# Designing a minibinder for a DUF3768 domain protein

The target is a DUF3768 domain-containing protein from Rhodobacterales.

Target sequence: MTVNALSEPVKLTATMSPLQKNRTLNDHFRKTAKGGIVSISWGIHMLGRAEADTIMKKLGGAEGDSSCDAGSEHDSGEITVNSRRIYWEINYYNKAFDDMSLDSTNPDQTTRFMTLLLDSEL

Starting binder: RRSRAERVLEAFERGYSVYRAPDDDGEETLVAVPRSAVEEAVREVPEESATSLVELRADVARVALRRARAEGELAPV

Structure prediction before any mutation:
């Protein structure tokens, strides 16, 4: 097993469906914060840096994995951290960041944008 | 009842989004978008362009972030 460095690219294959490609890209982004932008709400920020870091760590770990619906592209979910419910969602924008991506399965033309919110902010 | 755009603006008026993005070295940078950029973004993003409040909020944040970056107005947090 190769060491998975933060700079290593995601591996996509020609046999993957678009759903499988998006899932792979979304999982990698959620786990590493690479290849996109993470937006956290003011409410999460006000919990303090240590709590925000814990939320990001759990989002990238088993709690985040379990929050994804089976059969989905893993583009949204909800985790609980220290008795707080955190909603997360990934949206697909183009590299110019001025519109939706035309092909979310192509990371060269897509900026992934993840939003984290407290349940009370929905 | 308040419109979806008004609900989005109100959420930002209680605060602003904090963004985490890796730099070229893989280090995270935490920045905030000024409220004025959010207010402009709310006016720019059509409410009907999104199917949910979360999607509308994401579009507003995107436009605000893009504008603030272009104008050198991002603030560290």
């Amino acid at each position: 097993m190769t060491v998975n460095a933060l700079s290593e690219p995601v591996k996509l294959t020609a046999t993957m469906s678009p759903l499988q490609k998006n899932r792979t890209l979304n999982d990698h982004f959620r786990k590493t914060a690479k290849g996109g932008i993470v937006s956290i709400s003011w409410g999460i920020h006000m919990l303090g840096r240590a709590e925000a870091d814990t939320i990001m760590k759990k989002l990238g770990g088993a709690e985040g994995d379990s929050s994804c619906d089976a059969g989905s592209e893993h583009d949204s979910g909800e985790i609980t951290v220290n008795s707080r419910r955190i909603y997360w969602e990934i949206n697909y924008y183009n590299k110019a960041f001025d519109d939706m991506s035309l092909d979310s399965t192509n990371p060269d033309q897509t900026t992934r944008f993840m939003t984290l919110l407290l349940d009370s902010e929905l | 009842r308040r419109s979806r755009a008004e609900r989005v603006l109100e959420a930002f008026e209680r605060g602003y989004s904090v963004y985490r993005a890796p730099d070229d070295d893989g280090e995270e940078t935490l920045v905030a978008v000024p409220r004025s950029a959010v207010e402009e973004a709310v006016r720019e993003v059509p409410e009907e362009s999104a199917t949910s409040l979360v999607e509308l909020r994401a579009d507003v944040a995107r436009v605000a972030l893009r504008r603030a970056r272009a104008e050198g107005e991002l603030a560290p947090v």

Structures and binding effects here are model predictions, so experiments might show something different.

## Helix 3 and the binder's loops

The first mutant is Y19->A/R62->A, and predicted affinity decreases. In the starting design, our template, loop residue Y19 rests on target S39. R62, in helix 3, lies against target Y93, F97 and D98 and hydrogen-bonds to the backbone of the last two. With alanines, the binder has no reliable placement. Lost packing and hydrogen bonds are a likely cause, though either substitution could be responsible.

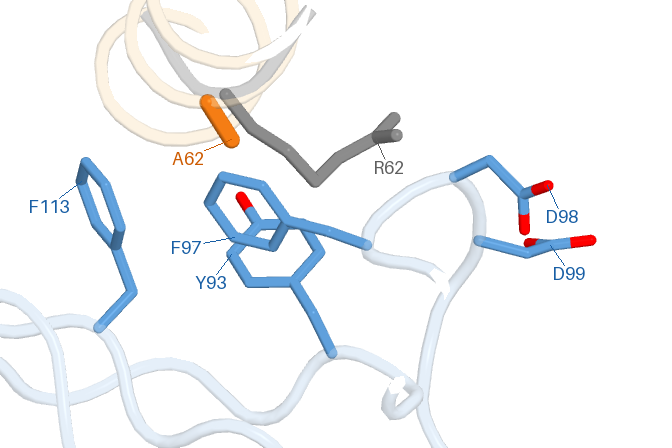
R62->A beside target Y93, F97 and D98, with the old side chain gray, the new one orange and target residues blue. Each close-up shows one of several predicted models, with close polar atoms joined by dashes; some don't hold up in repeat predictions, and the text doesn't count them.

With A58->S/D59->E, predicted affinity is lower than the template's. In helix 3, A58 touches target F113, while D59 hydrogen-bonds to target Y93 through both backbone and side chain. The mutant's contacts are uncertain, but a hydroxyl may suit the aromatic surface poorly, and glutamate may overreach Y93.

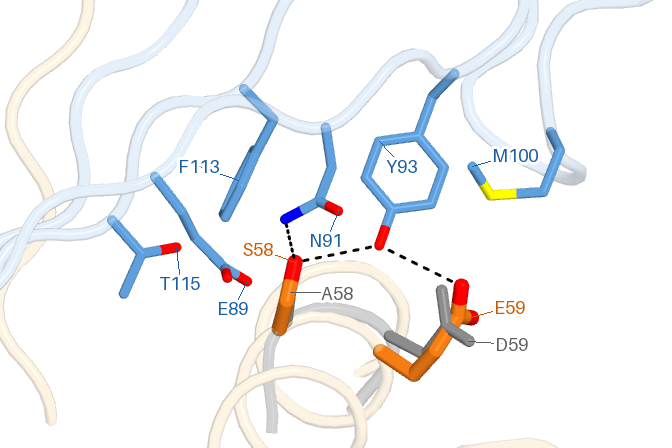
A58->S/D59->E with target N91, Y93 and F113.

E28->Q/D59->E also lowers predicted affinity. The binder's loop residue E28 sits near target D53, so glutamine should remove a repulsion, yet no dependable complex emerges. The recurring D59->E is a suspect, although it is never tested alone.

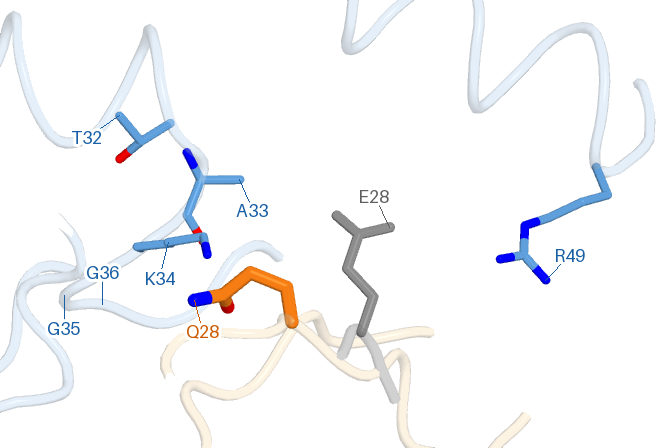
E28->Q with target T32, K34 and R49.

## Along the target's strands and F97 loop

R66->M comes next, and predicted affinity decreases sharply. The template's helix 3 arginine leans on target F97 and D98 and hydrogen-bonds to the backbone of target A96. The model cannot settle where the mutant sits. Methionine is long and flexible but lacks arginine's charge and hydrogen-bond donors, suggesting that this loop needs a polar partner.

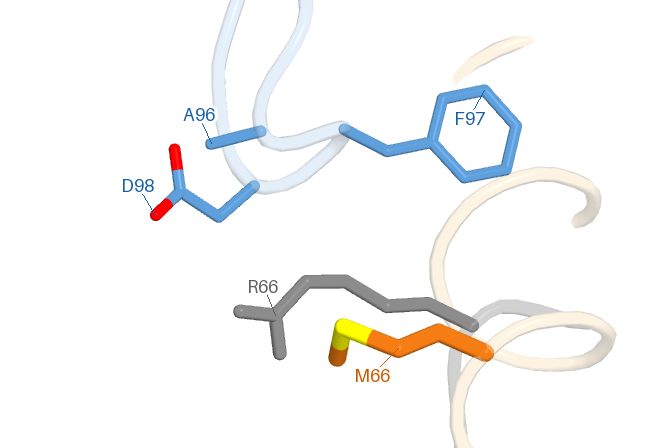
R66->M overlaid on the template's pose, beside target A96, F97 and D98.

For A58->M/A61->M, predicted affinity is much lower. Both helix 3 alanines meet target F113, and the mutant has no convincing binding position. Methionine often suits an aromatic neighbor, but here the helix may lie too close to the target to admit two longer side chains.

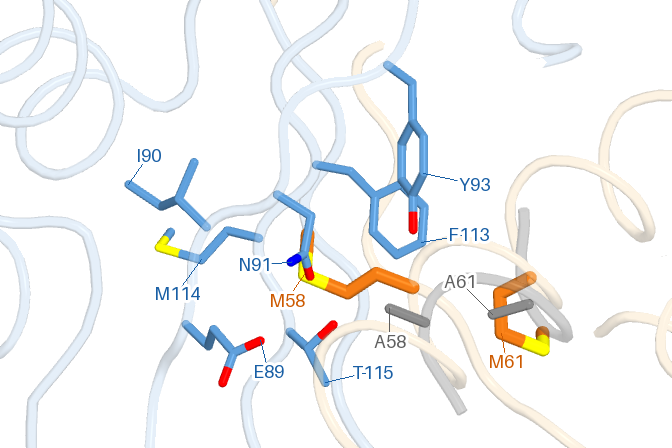
A58->M/A61->M overlaid on the template's pose, with target N91, Y93 and F113.

S17->G/D59->Y brings a large decrease in predicted affinity. S17, in the binder's first strand, only grazes target S39 and I40, while D59 bonds to target Y93. Glycine could loosen the strand and tyrosine could crowd Y93, but the modelled complex is too uncertain to tell.

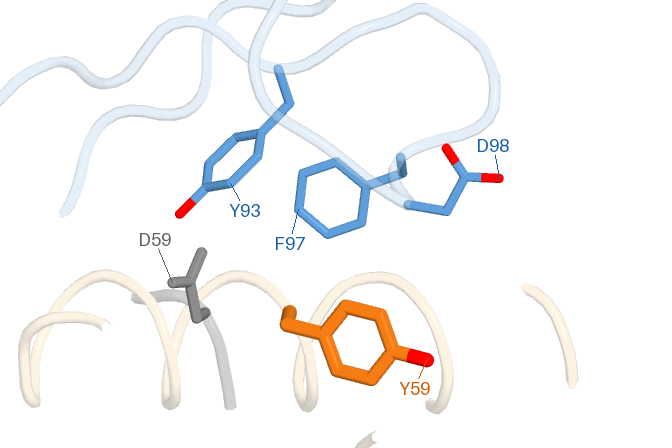
D59->Y with target Y93, F97 and D98.

With S17->M/R57->Q, predicted affinity is again far lower. Methionine adds bulk where binder S17 skims the target, and glutamine shortens the helix 3 side chain that rests on target L117. Crowding or lost packing could explain the result, although the new contacts are unresolved.

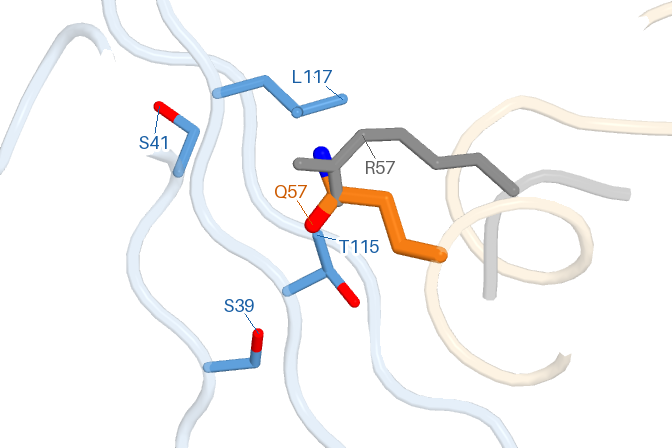
R57->Q with target S39, S41, T115 and L117.

The mutant R57->T/R62->F has much lower predicted affinity. Threonine probably falls short of target L117, and its branching is unfavorable in helices. Phenylalanine might pack against target Y93 and F97, but cannot reproduce R62's hydrogen bonds to the target backbone. No trustworthy placement is available to separate these effects.

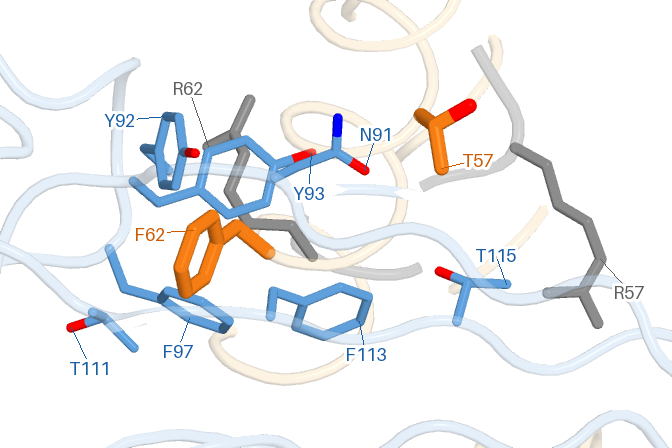
R57->T/R62->F overlaid on the template's pose, with target Y93, F97 and F113.

Y19->E/R57->L lowers predicted affinity. It replaces the binder's ring at target S39 with a charge, and the arginine at target L117 with a shorter hydrophobe. The mutant's position is unclear. Leucine seems a reasonable partner for L117, so the cost may lie at position 19, but the pair cannot establish that.

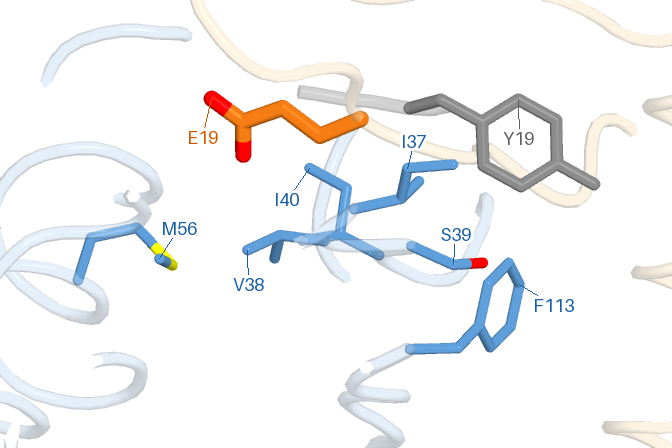
Y19->E overlaid on the template's pose, with target V38, S39 and M56.

## Around target H45, L122 and E89

With V77->R, predicted affinity decreases. The binder's terminal valine sits against target H45, and the arginine version cannot be placed with confidence. A compact nonpolar group may fit the histidine ring better than a long, charged one. The starting design remains the template.

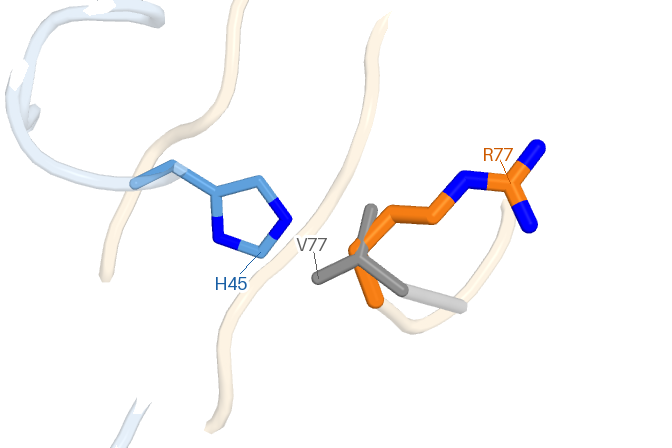
V77->R overlaid on the template's pose, beside target H45.

With A11->S/E55->G, predicted affinity increases greatly. In helix 1, A11 has no steady partner, whereas S11 packs against target L122. In helix 3, E55 brushes target E89, while G55 lightly touches target E89, N91 and Y93. Binder S17 also gains contact with target H45. Removing a glutamate near another may relieve repulsion and let the helix settle, but neither substitution can take the credit alone. Both carry forward in the new template.

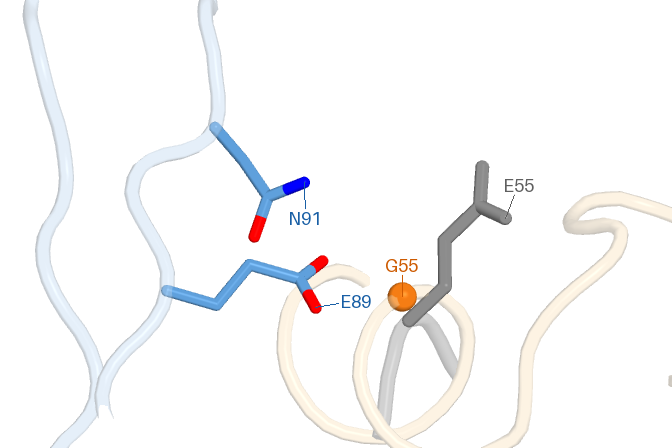
E55->G beside target E89 and N91.

G55->W makes predicted affinity far lower than this template's. Glycine's light contacts with target E89, N91 and Y93 give way to an ill-defined complex. There is probably little room here, a reading consistent with the earlier gain when glutamate is removed.

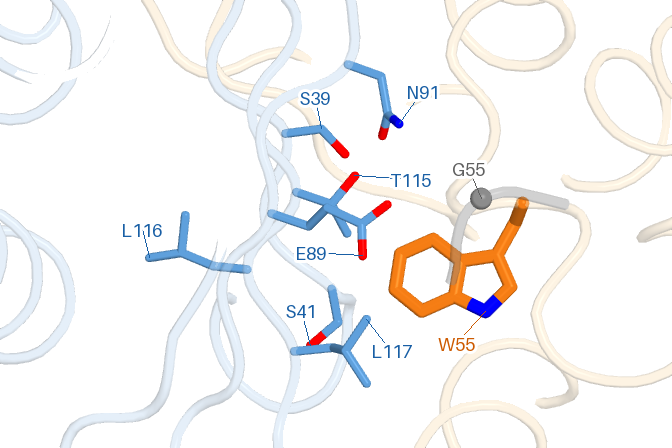
G55->W overlaid on the template's pose, with target E89, N91 and L117.

## The target's I37 to W42 stretch

For E13->R/R20->E, predicted affinity decreases steeply. In the current template, these loop residues make only glancing contact with target W42 and I37, respectively, and the mutant has no reliable placement. Both charges are reversed, but the contacts do not explain so large an effect.

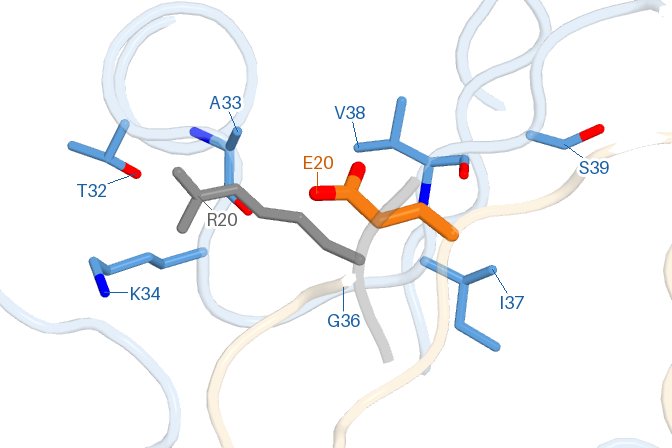
R20->E overlaid on the template's pose, with target K34, I37 and V38.

R14->M/L30->W gives lower predicted affinity. In the binder's loops, position 14 trades packing against target W42 for a backbone hydrogen bond to it, and position 30 moves from target R49 to I40. Backbone pairing with I40 passes from binder S17 to V18, which also packs there, and binder Y16 meets W42. Meanwhile, binder S11 and S17 lose their packing with target L122 and H45. The strand appears to shift, perhaps giving up more than it gains.

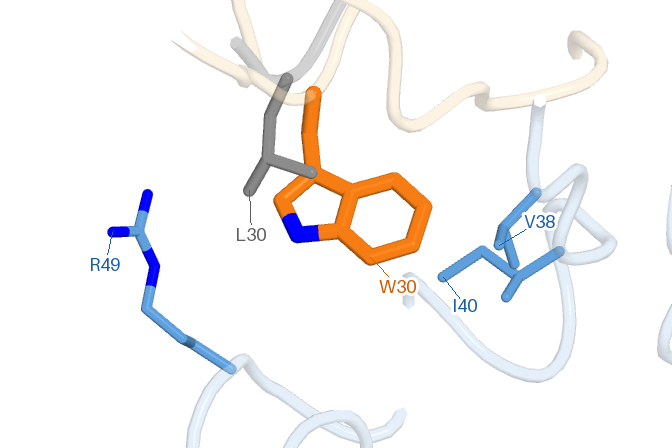
L30->W with target V38, I40 and R49.

## Contacts with target Y93, R49 and E89

D59->N gives higher predicted affinity. Like aspartate, asparagine at this helix 3 position hydrogen-bonds to target Y93 through backbone and side chain, so the contacts alone do not explain the gain. It may help to shed a negative charge near target D98 while keeping the same reach, which neither glutamate nor tyrosine achieves. N59 joins the template.

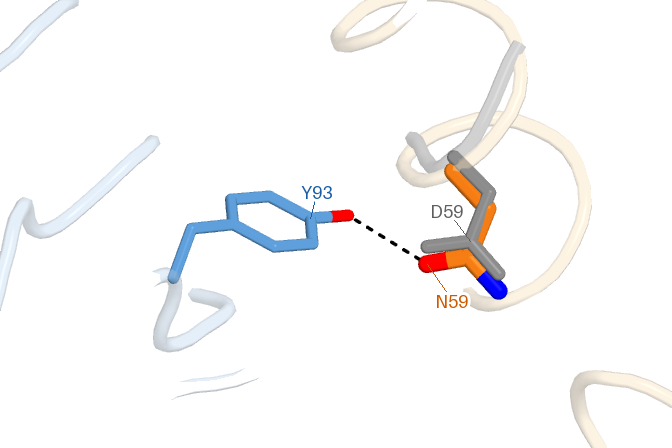
D59->N beside target Y93.

With R20->W/V54->A, predicted affinity is much lower. In this template, the backbone of loop residue R20 hydrogen-bonds to target R49, whereas W20 merely brushes target I37. In helix 3, A54 keeps valine's contact with target E89 and adds target Y87. Elsewhere, binder Y16 loses its packing against target S39, and binder S17 loses both packing and a hydrogen bond with target H45. Tryptophan may displace the neighboring strand, though its effect is not isolated.

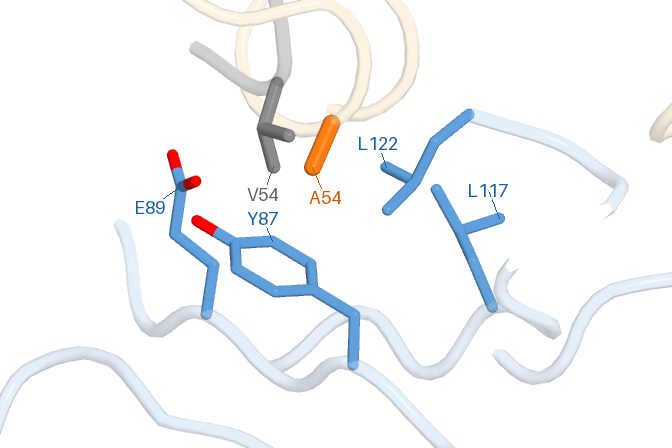
V54->A with target Y87, E89 and L117.

## The whole interface

The best design is A11->S/E55->G/D59->N, with far higher predicted affinity than the start and a confidently modelled interface.

Final binder: RRSRAERVLESFERGYSVYRAPDDDGEETLVAVPRSAVEEAVREVPEESATSLVGLRANVARVALRRARAEGELAPV

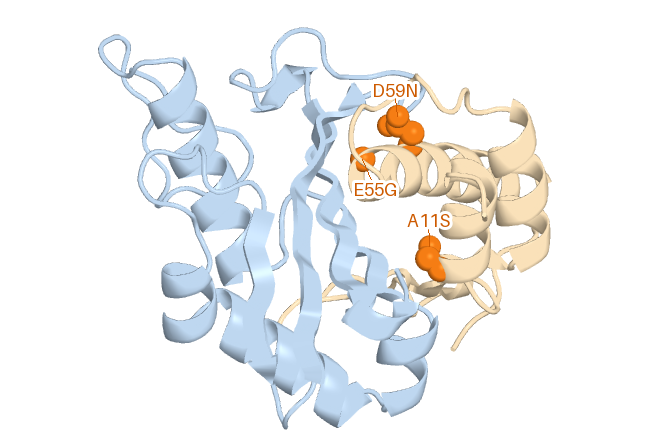
The final complex, with the target pale blue, the binder pale orange and side chains that differ from the start as orange spheres.

The predictions favor a helix 3 with small residues facing the target's strands: glycine at 55 and alanines at 58 and 61, near target E89, N91 and F113. They favor a short, neutral hydrogen-bonding residue at 59 for target Y93, and keeping arginine at 57 for target L117 and at 62 and 66 for the target's F97 and D98 loop. Single substitutions support the choices at 55, 59 and 66, while the others rest on paired changes.

Beyond that helix, the favored binder pairs the backbones of S17 and Y19 with target I40 and V38. Binder Y19 now packs against target V38, A52, D53 and M56 and hydrogen-bonds to D53, a role suited to a ring with a hydroxyl. The binder's small, polar S17 and nonpolar V77 meet target H45, S11 meets target L122, E13 and R14 lie against target W42, and D23 forms a salt bridge with target K34.

The predictions argue against bulk on the close-fitting face of helix 3, removing its arginines' hydrogen bonds, arginine at 77, and loop substitutions that disturb the binder's first strand.